Client: A proline juts into this site from a loop of the target, a bacterial DUF4440 domain-containing protein. How does my 64-residue minibinder sit against it?

The target sequence is: MNQLARLFAALVLSPLFGVSLSSASCAQGAPGGAAEETIVRALDEEERQAVLAGDTAALEGLWSEALIVNNPQSRVSVSRGDVLDLVKRGLIRYATFERRVEEVRRNGDVVVVMGTESVVPAGDAPLAGQTVQRRFTNVWMKEEGTWRMIARHANVVPSN

The starting binder is: MDLSKFEKIELSEADPDLLLSLFILGVPIKGGQEPFKFKDRYIAFVEEDGEIVVYTVKVKDFEQ

Predicted complex (target, then binder):
Amino acid sequence: MNQLARLFAALVLSPLFGVSLSSASCAQGAPGGAAEETIVRALDEEERQAVLAGDTAALEGLWSEALIVNNPQSRVSVSRGDVLDLVKRGLIRYATFERRVEEVRRNGDVVVVMGTESVVPAGDAPLAGQTVQRRFTNVWMKEEGTWRMIARHANVVPSN
Amino acid sequence: MDLSKFEKIELSEADPDLLLSLFILGVPIKGGQEPFKFKDRYIAFVEEDGEIVVYTVKVKDFEQ
């Protein structure tokens, strides 16, 4: 005998509130916060797809002009223009590219995406035909109302 | 690995395209990896005296 549970089920599960499940039962994160993390996660997947496709036009829209990619040789980081050039010339080219997102964390105008990636380079790219397992961090920033990737690091992890 | 047909160069003299694409790929530049093909050359990284050097040879010259 749970009249309260019966009332909640009747009110919450009406057809109109399939939408309200997202608004009523989730503790309201700041509305812009949850929406922005969803937007950035979709952009991070678009970036994966654009890299796999070699779509430099799409990448120009996703990567900030100020993009830096970590360079372990202690030189200044690799620029967007450098990476775009390598993609255009087929020196960054994948036959397969899988990304598994493990963390998405917003802090103000920054969203950090972390996880694992598995790629097989193709064509003239180094290590073509070999599986490369790596962990990554992608840092997205809201620049003048648009989210763009501003920093990335990836490193190979041992494979079995 | 038999590197007798390879020539040695300093890491700073390696093809910048190779270094950049390896950085983007996330592959560390360290010794002990198998030689791999890049452009028309085989490439191997070797650690000597705590530094990484590059051994390289044209594919045609290695395959006779």

Consultant: That proline is the target's P126, and the binder surrounds it with L18, S21 and L22 from its first helix and F38 from its second strand. Further along the helix, binder I24 and L25 meet mostly hydrophobic target residues, and the following loop runs past target V156. All structures and binding effects here are computed from models of the complex, not measured.

Client: If we swap in G26I and K37F, does the binder hold onto the target any differently?

Consultant: Yes, it is predicted to lose hold badly. Binder G26, just past the helix, shares a backbone hydrogen bond with target V156, while K37 in the second strand only grazes target P126 and L127. The variant has no reliable placement. Isoleucine may resist a backbone shape that glycine allows, but either substitution could be responsible. The starting design remains the baseline.

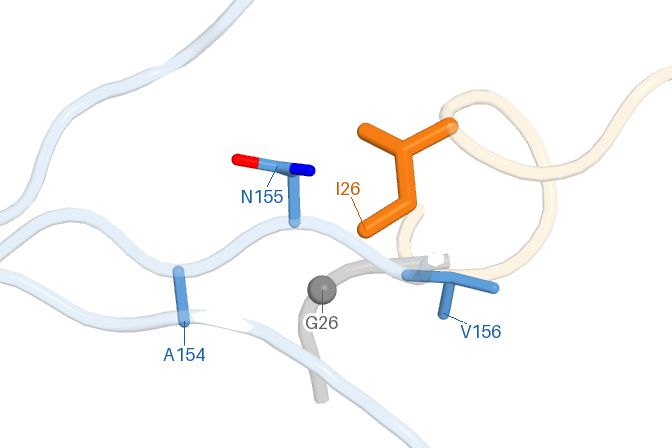
G26I is laid onto the earlier pose, with the old residue gray, the new one orange, and target A154, N155 and V156 blue. Here and below, any dashes link polar atoms that lie close in one sampled model; the text counts only contacts that most of the models share.

Client: Where does F23Q land relative to the baseline?

Consultant: Far above it in the predictions, so it becomes the baseline. In the binder's helix, phenylalanine rests against target N71 and P72, while glutamine keeps only N71. Binder P28 also eases away from target V156. Since contact shrinks, the likely explanation is that a polar amide suits this partly polar loop better than a bulky ring.

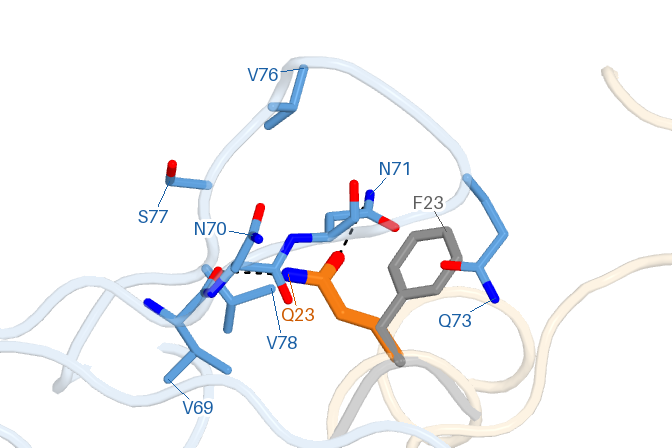
F23Q is shown with target residues including N71, Q73 and V78.

Client: Does S21I help or hurt?

Consultant: It hurts predicted binding, so serine stays. This helix position touches target P126, and isoleucine adds target L86, L91 and I92. However, binder L22, I24 and L25 lose target P126, V69 and L127, respectively. The branched side chain may gain its contacts by displacing its neighbours.

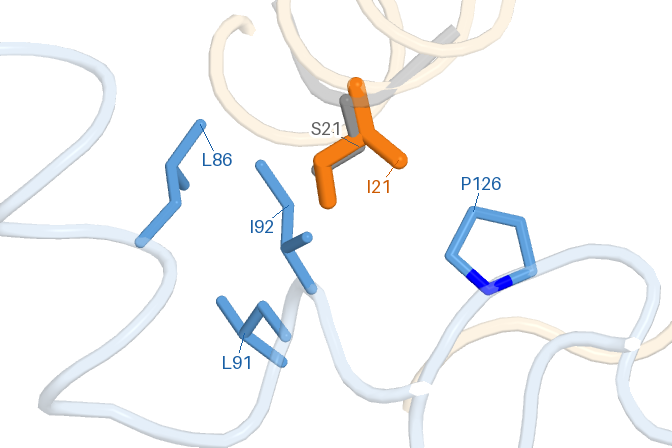
S21I appears among target L86, L91, I92 and P126.

Client: Is L22V something I'd regret ordering, binding-wise?

Consultant: Not really; predicted binding is about the same. Either side chain reaches target P126 from the helix, so the smaller one seems sufficient. Binder L25 loses target Y94 and binder V27 loses target L127, at no evident cost. The baseline keeps leucine.

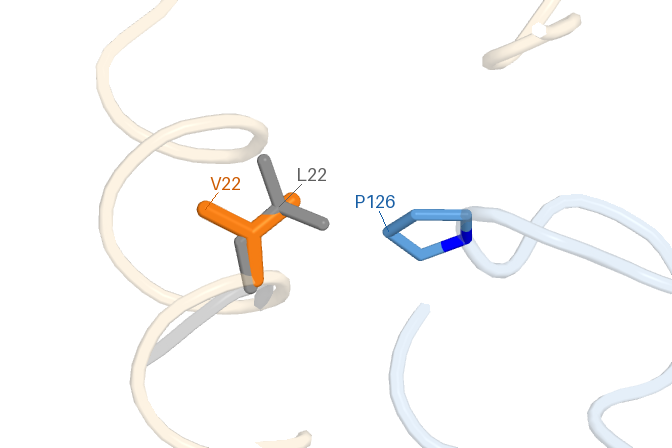
L22V is shown beside target P126.

Client: Suppose I say L25V would impair recognition of the target. True?

Consultant: True, recognition is predicted to suffer, so leucine stays. From the end of the helix, binder L25 reaches target Y94, P121, L127 and V132. Valine keeps the backbone hydrogen bond to target R134 but loses P121 and L127, probably because it is too short. New contacts from binder S21 to target L91 and binder P28 to target V156 don't compensate.

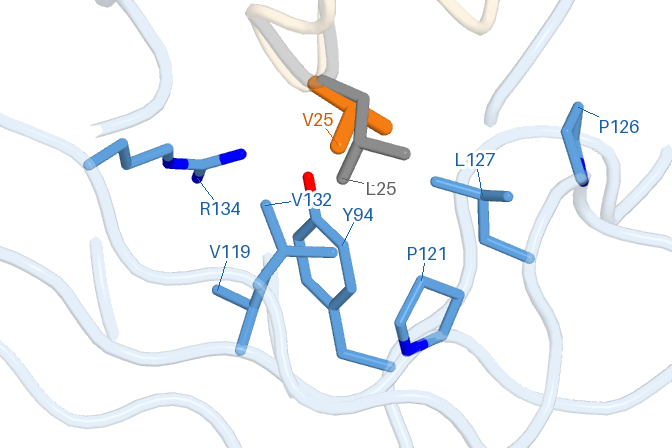
L25V is shown with target Y94, P121, L127, V132 and R134.

Client: Does the binder hold on any differently with L25A and F36Y?

Consultant: Yes, its modelled hold is far weaker, and the pair is dropped. No dependable bound arrangement emerges. Alanine removes most of the side chain that meets target Y94 and its neighbours, while tyrosine adds a hydroxyl to a strand residue lying against target L127. Lost hydrophobic packing would fit the valine result, though this variant cannot separate the two effects.

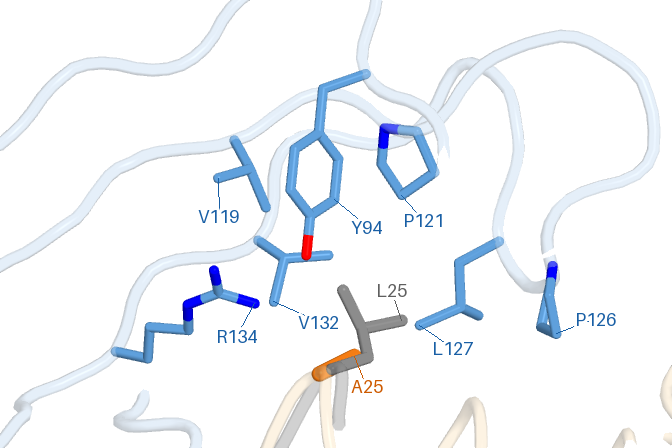
L25A appears with target Y94, P121, L127 and V132.

Client: Where does D17F land against the baseline?

Consultant: On par, by prediction, so aspartate stays. This helix position trades a salt bridge with target R89 for ring contact with it, and still touches target L91. Binder K37 and K39 gain target L127 and D124, respectively, while binder V27 loses L127. The salt bridge appears replaceable.

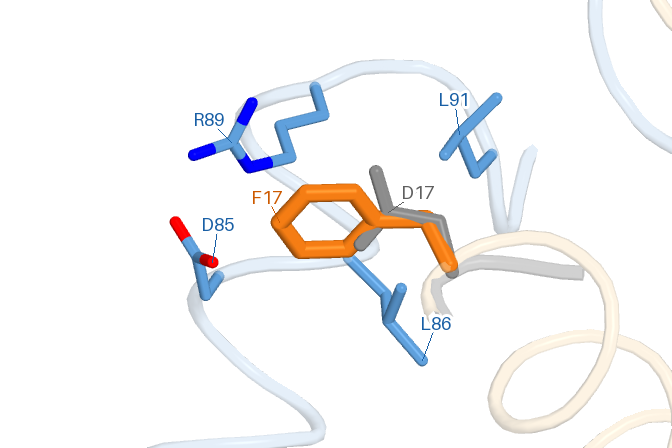
D17F is shown near target D85, L86, R89 and L91.

Client: Does P28W help or hurt?

Consultant: It hurts predicted binding severely and is not kept. Proline in the binder's loop only brushes target Q73 and V156, yet the tryptophan variant cannot be placed with confidence. Those slight contacts don't explain the loss. Proline may shape the loop, or tryptophan may lack room.

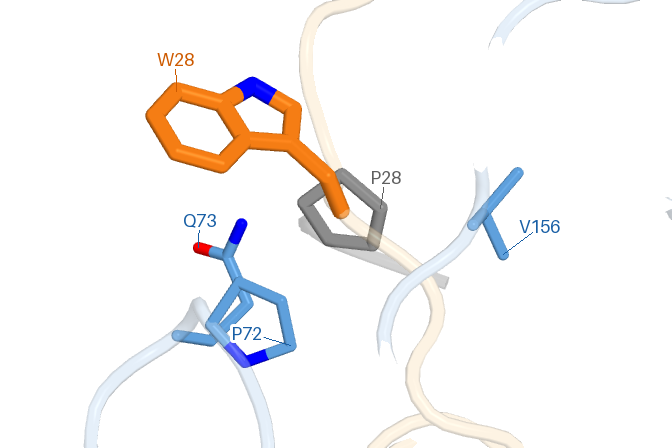
P28W is shown near target P72, Q73 and V156.

Client: Would I regret ordering I24V together with V27A?

Consultant: No, predicted binding improves, and both join the baseline. In the helix, binder V24 keeps target V83 and I92, gives up V69 and V78, and gains L86. In the loop, binder A27 keeps a backbone hydrogen bond to target Q73 but leaves L127 and V156. Smaller side chains may let the binder settle more comfortably, though neither substitution can take the credit alone.

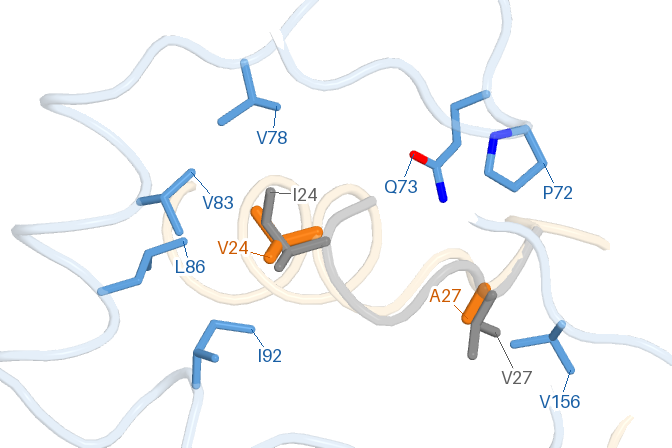
I24V and V27A appear with target Q73, V83, L86, I92 and V156.

Client: S21M with F38W would impair recognition. True?

Consultant: True, and the predicted damage is large, so neither is kept. Binder S21 now sits against target L86, L91 and P126, and binder F38 shares the last two. With both enlarged, there is no trustworthy model of the complex. Crowding of that shared patch is a plausible cause.

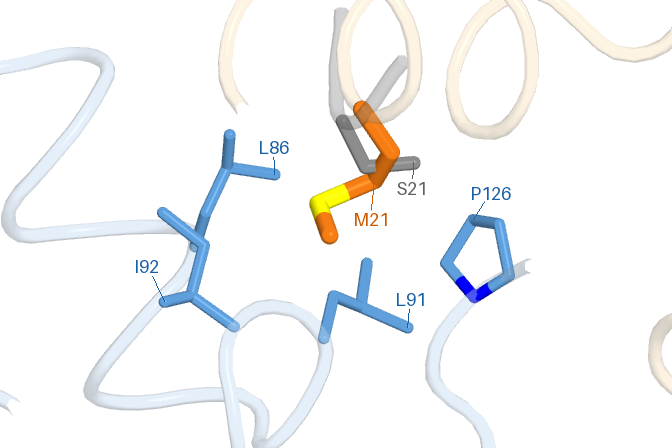
S21M is shown among target L86, L91, I92 and P126.

Client: If we swap in S21Y and L22H, does the hold change?

Consultant: Yes, it is predicted to weaken greatly, and the baseline stands. Binder Y21 keeps only target P126, while H22 leaves P126 for target N71 and Q73. The whole binder shifts, forming new backbone hydrogen bonds but separating its L20 from target V78. The helix perhaps cannot fit these rings in its former position.

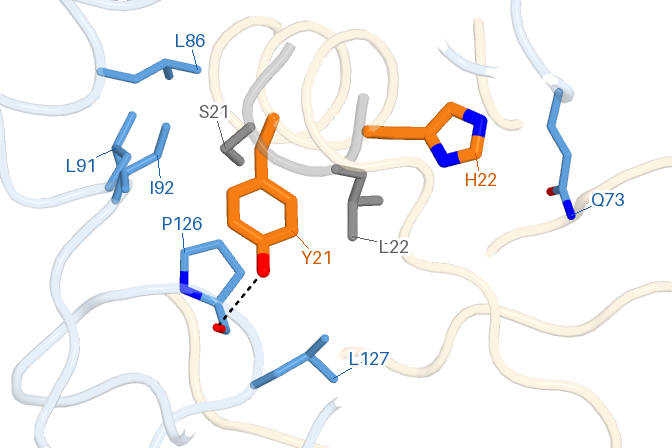
S21Y and L22H appear with target Q73, L86, L91 and P126.

Client: Where does P28I land?

Consultant: Far below the baseline in predicted binding, so proline stays. It only skims target P72, Q73 and V156, but isoleucine leaves the binder without a convincing placement. Since tryptophan fares similarly, I suspect the loop depends on proline's compact, constrained shape.

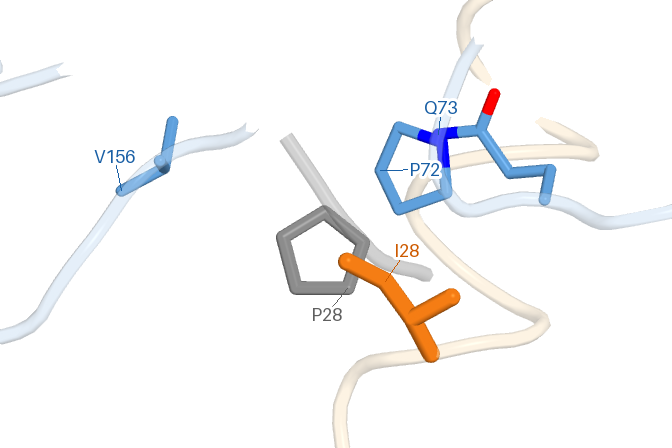
P28I is laid onto the earlier pose beside target P72, Q73 and V156.

Client: Does F38Y help or hurt?

Consultant: It helps predicted binding and is carried forward. The ring stays against target P126 and leaves L91. Binder K37 gains a backbone hydrogen bond with target L127, binder K39 moves from target L91 to D124, and binder L18 meets P126, though binder Q23 loses target Q73. The more polar ring may align the strand better with the target loop.

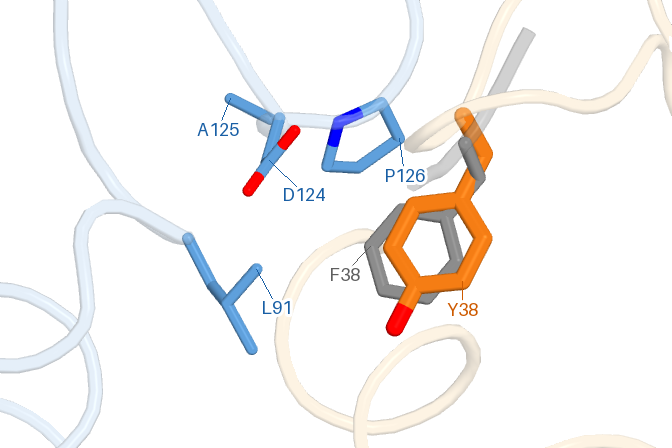
F38Y is shown with target L91, D124, A125 and P126.

Client: Would I regret ordering F36Y on its own?

Consultant: Probably; computed binding gets worse, so phenylalanine stays. Binder F36 spans target P126 and L127, whereas tyrosine touches only L127. The added hydroxyl may pull the ring off this nonpolar surface, so the same substitution can have opposite effects along one strand.

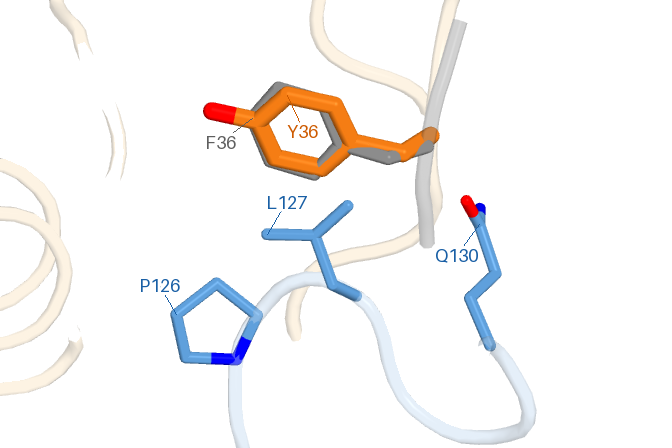
F36Y appears beside target P126, L127 and Q130.

Client: Q23E would impair recognition. Is that true?

Consultant: Not true; recognition is predicted to improve, and glutamate enters the baseline. This helix position keeps target N71 and loses V78, which doesn't explain the gain. The negative charge might be attracted to nearby target R75, but no salt bridge appears.

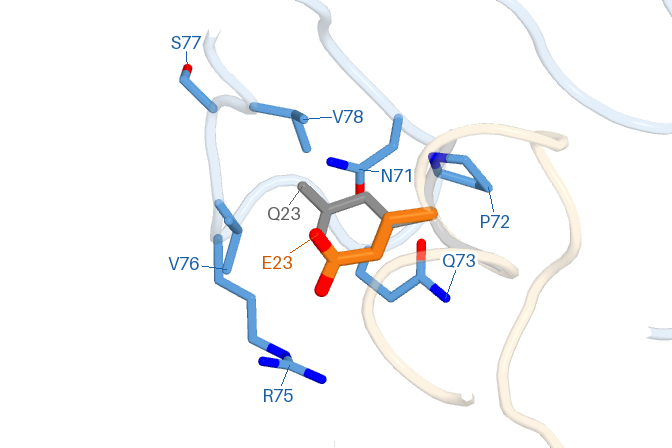
Q23E is shown with target N71, Q73, R75 and V78.

Client: Does the binder hold on differently with S21A and G26V?

Consultant: Yes, its predicted hold is far poorer, so both are dropped. Binder S21 lies against target L86, L91 and P126, and G26 bonds to the backbone of target V156, but the variant's position is unresolved. As with isoleucine, a branched residue replacing glycine may distort the turn, although neither variant isolates that change.

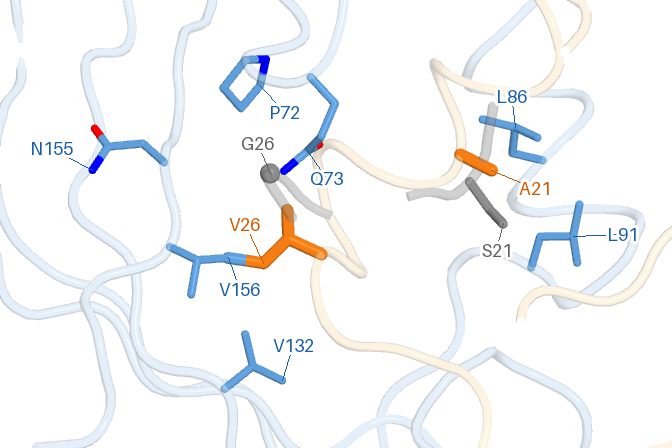
S21A and G26V appear with target L86, L91, N155 and V156.

Client: Where does L18H land relative to the baseline?

Consultant: Far below it, as modelled, so leucine stays. Binder L18 leans from the helix onto target P126, and the histidine variant finds no credible seat. A rigid, polar ring is probably a poor substitute in the hydrophobic cover around that proline.

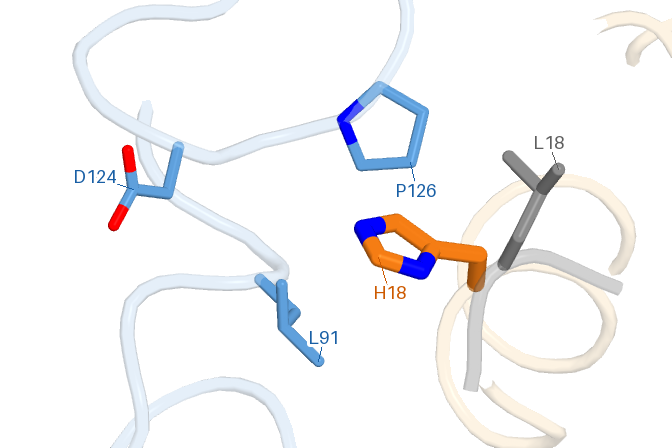
L18H is shown near target L91, D124 and P126.

Client: Do L22Y and I29Y together help or hurt?

Consultant: They hurt predicted binding greatly and are not kept. Binder Y22 keeps target P126 and adds L127, loop residue Y29 still meets target Q73, and binder E23 gains a hydrogen bond to target N71. But binder S21 loses target L86, and binder V24 loses target V83 and I92. The added bulk may lever the helix off that hydrophobic patch.

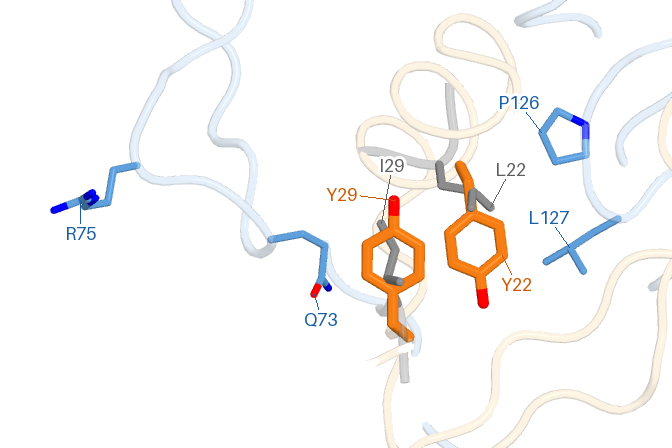
L22Y and I29Y appear with target Q73, R75, P126 and L127.

Client: Is F36M something I'd regret ordering?

Consultant: Probably; binding is expected to worsen, so the baseline stands. Like tyrosine, methionine keeps target L127 but loses P126. A flat, wholly nonpolar ring seems best suited to spanning both.

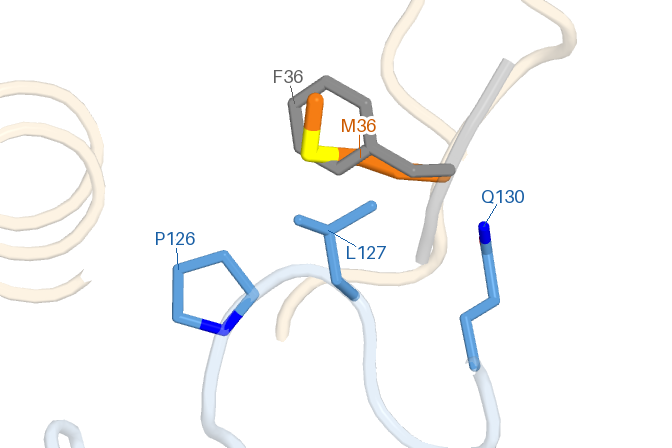
F36M is shown beside target P126, L127 and Q130.

Client: Which design comes out best overall?

Consultant: The one carrying F23E, I24V, V27A and F38Y. Its predicted binding is far better than the starting design's, and its interface is modelled with confidence.

Its sequence is: MDLSKFEKIELSEADPDLLLSLEVLGAPIKGGQEPFKYKDRYIAFVEEDGEIVVYTVKVKDFEQ

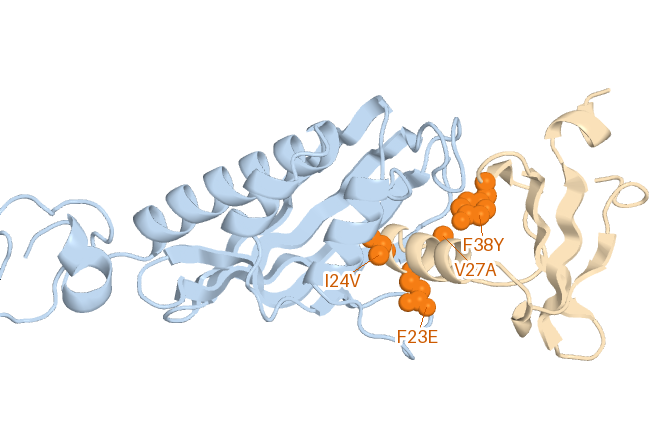
The final complex shows the target in pale blue and the binder in pale orange, with side chains that differ from the start as orange spheres.

Client: So what does this target want from a binder?

Consultant: The predictions favor a largely hydrophobic cradle for target P126, made from binder L18, leucine or valine at 22, F36 and Y38. Beside it, binder K37 and K39 form backbone hydrogen bonds with target L127 and D124.

On the binder's helix, they favor a small serine at 21, a polar residue at 23 facing target N71, preferably glutamate, and leucine's full reach at 25 toward target Y94 and L127. Position 17 accepts aspartate or phenylalanine. The compact V24 and A27 are favored as a pair, with V24 against target V83 and I92. Backbone hydrogen bonds tie binder L25, G26 and A27 to target R134, V156 and Q73, and that loop fares best with G26 and P28 intact.

The predictions argue against enlarging binder position 21, shortening 25, putting histidine at 18, or trading F36 for tyrosine or methionine. Extra contact from a larger side chain is a poor bargain when it costs neighbouring residues their fit.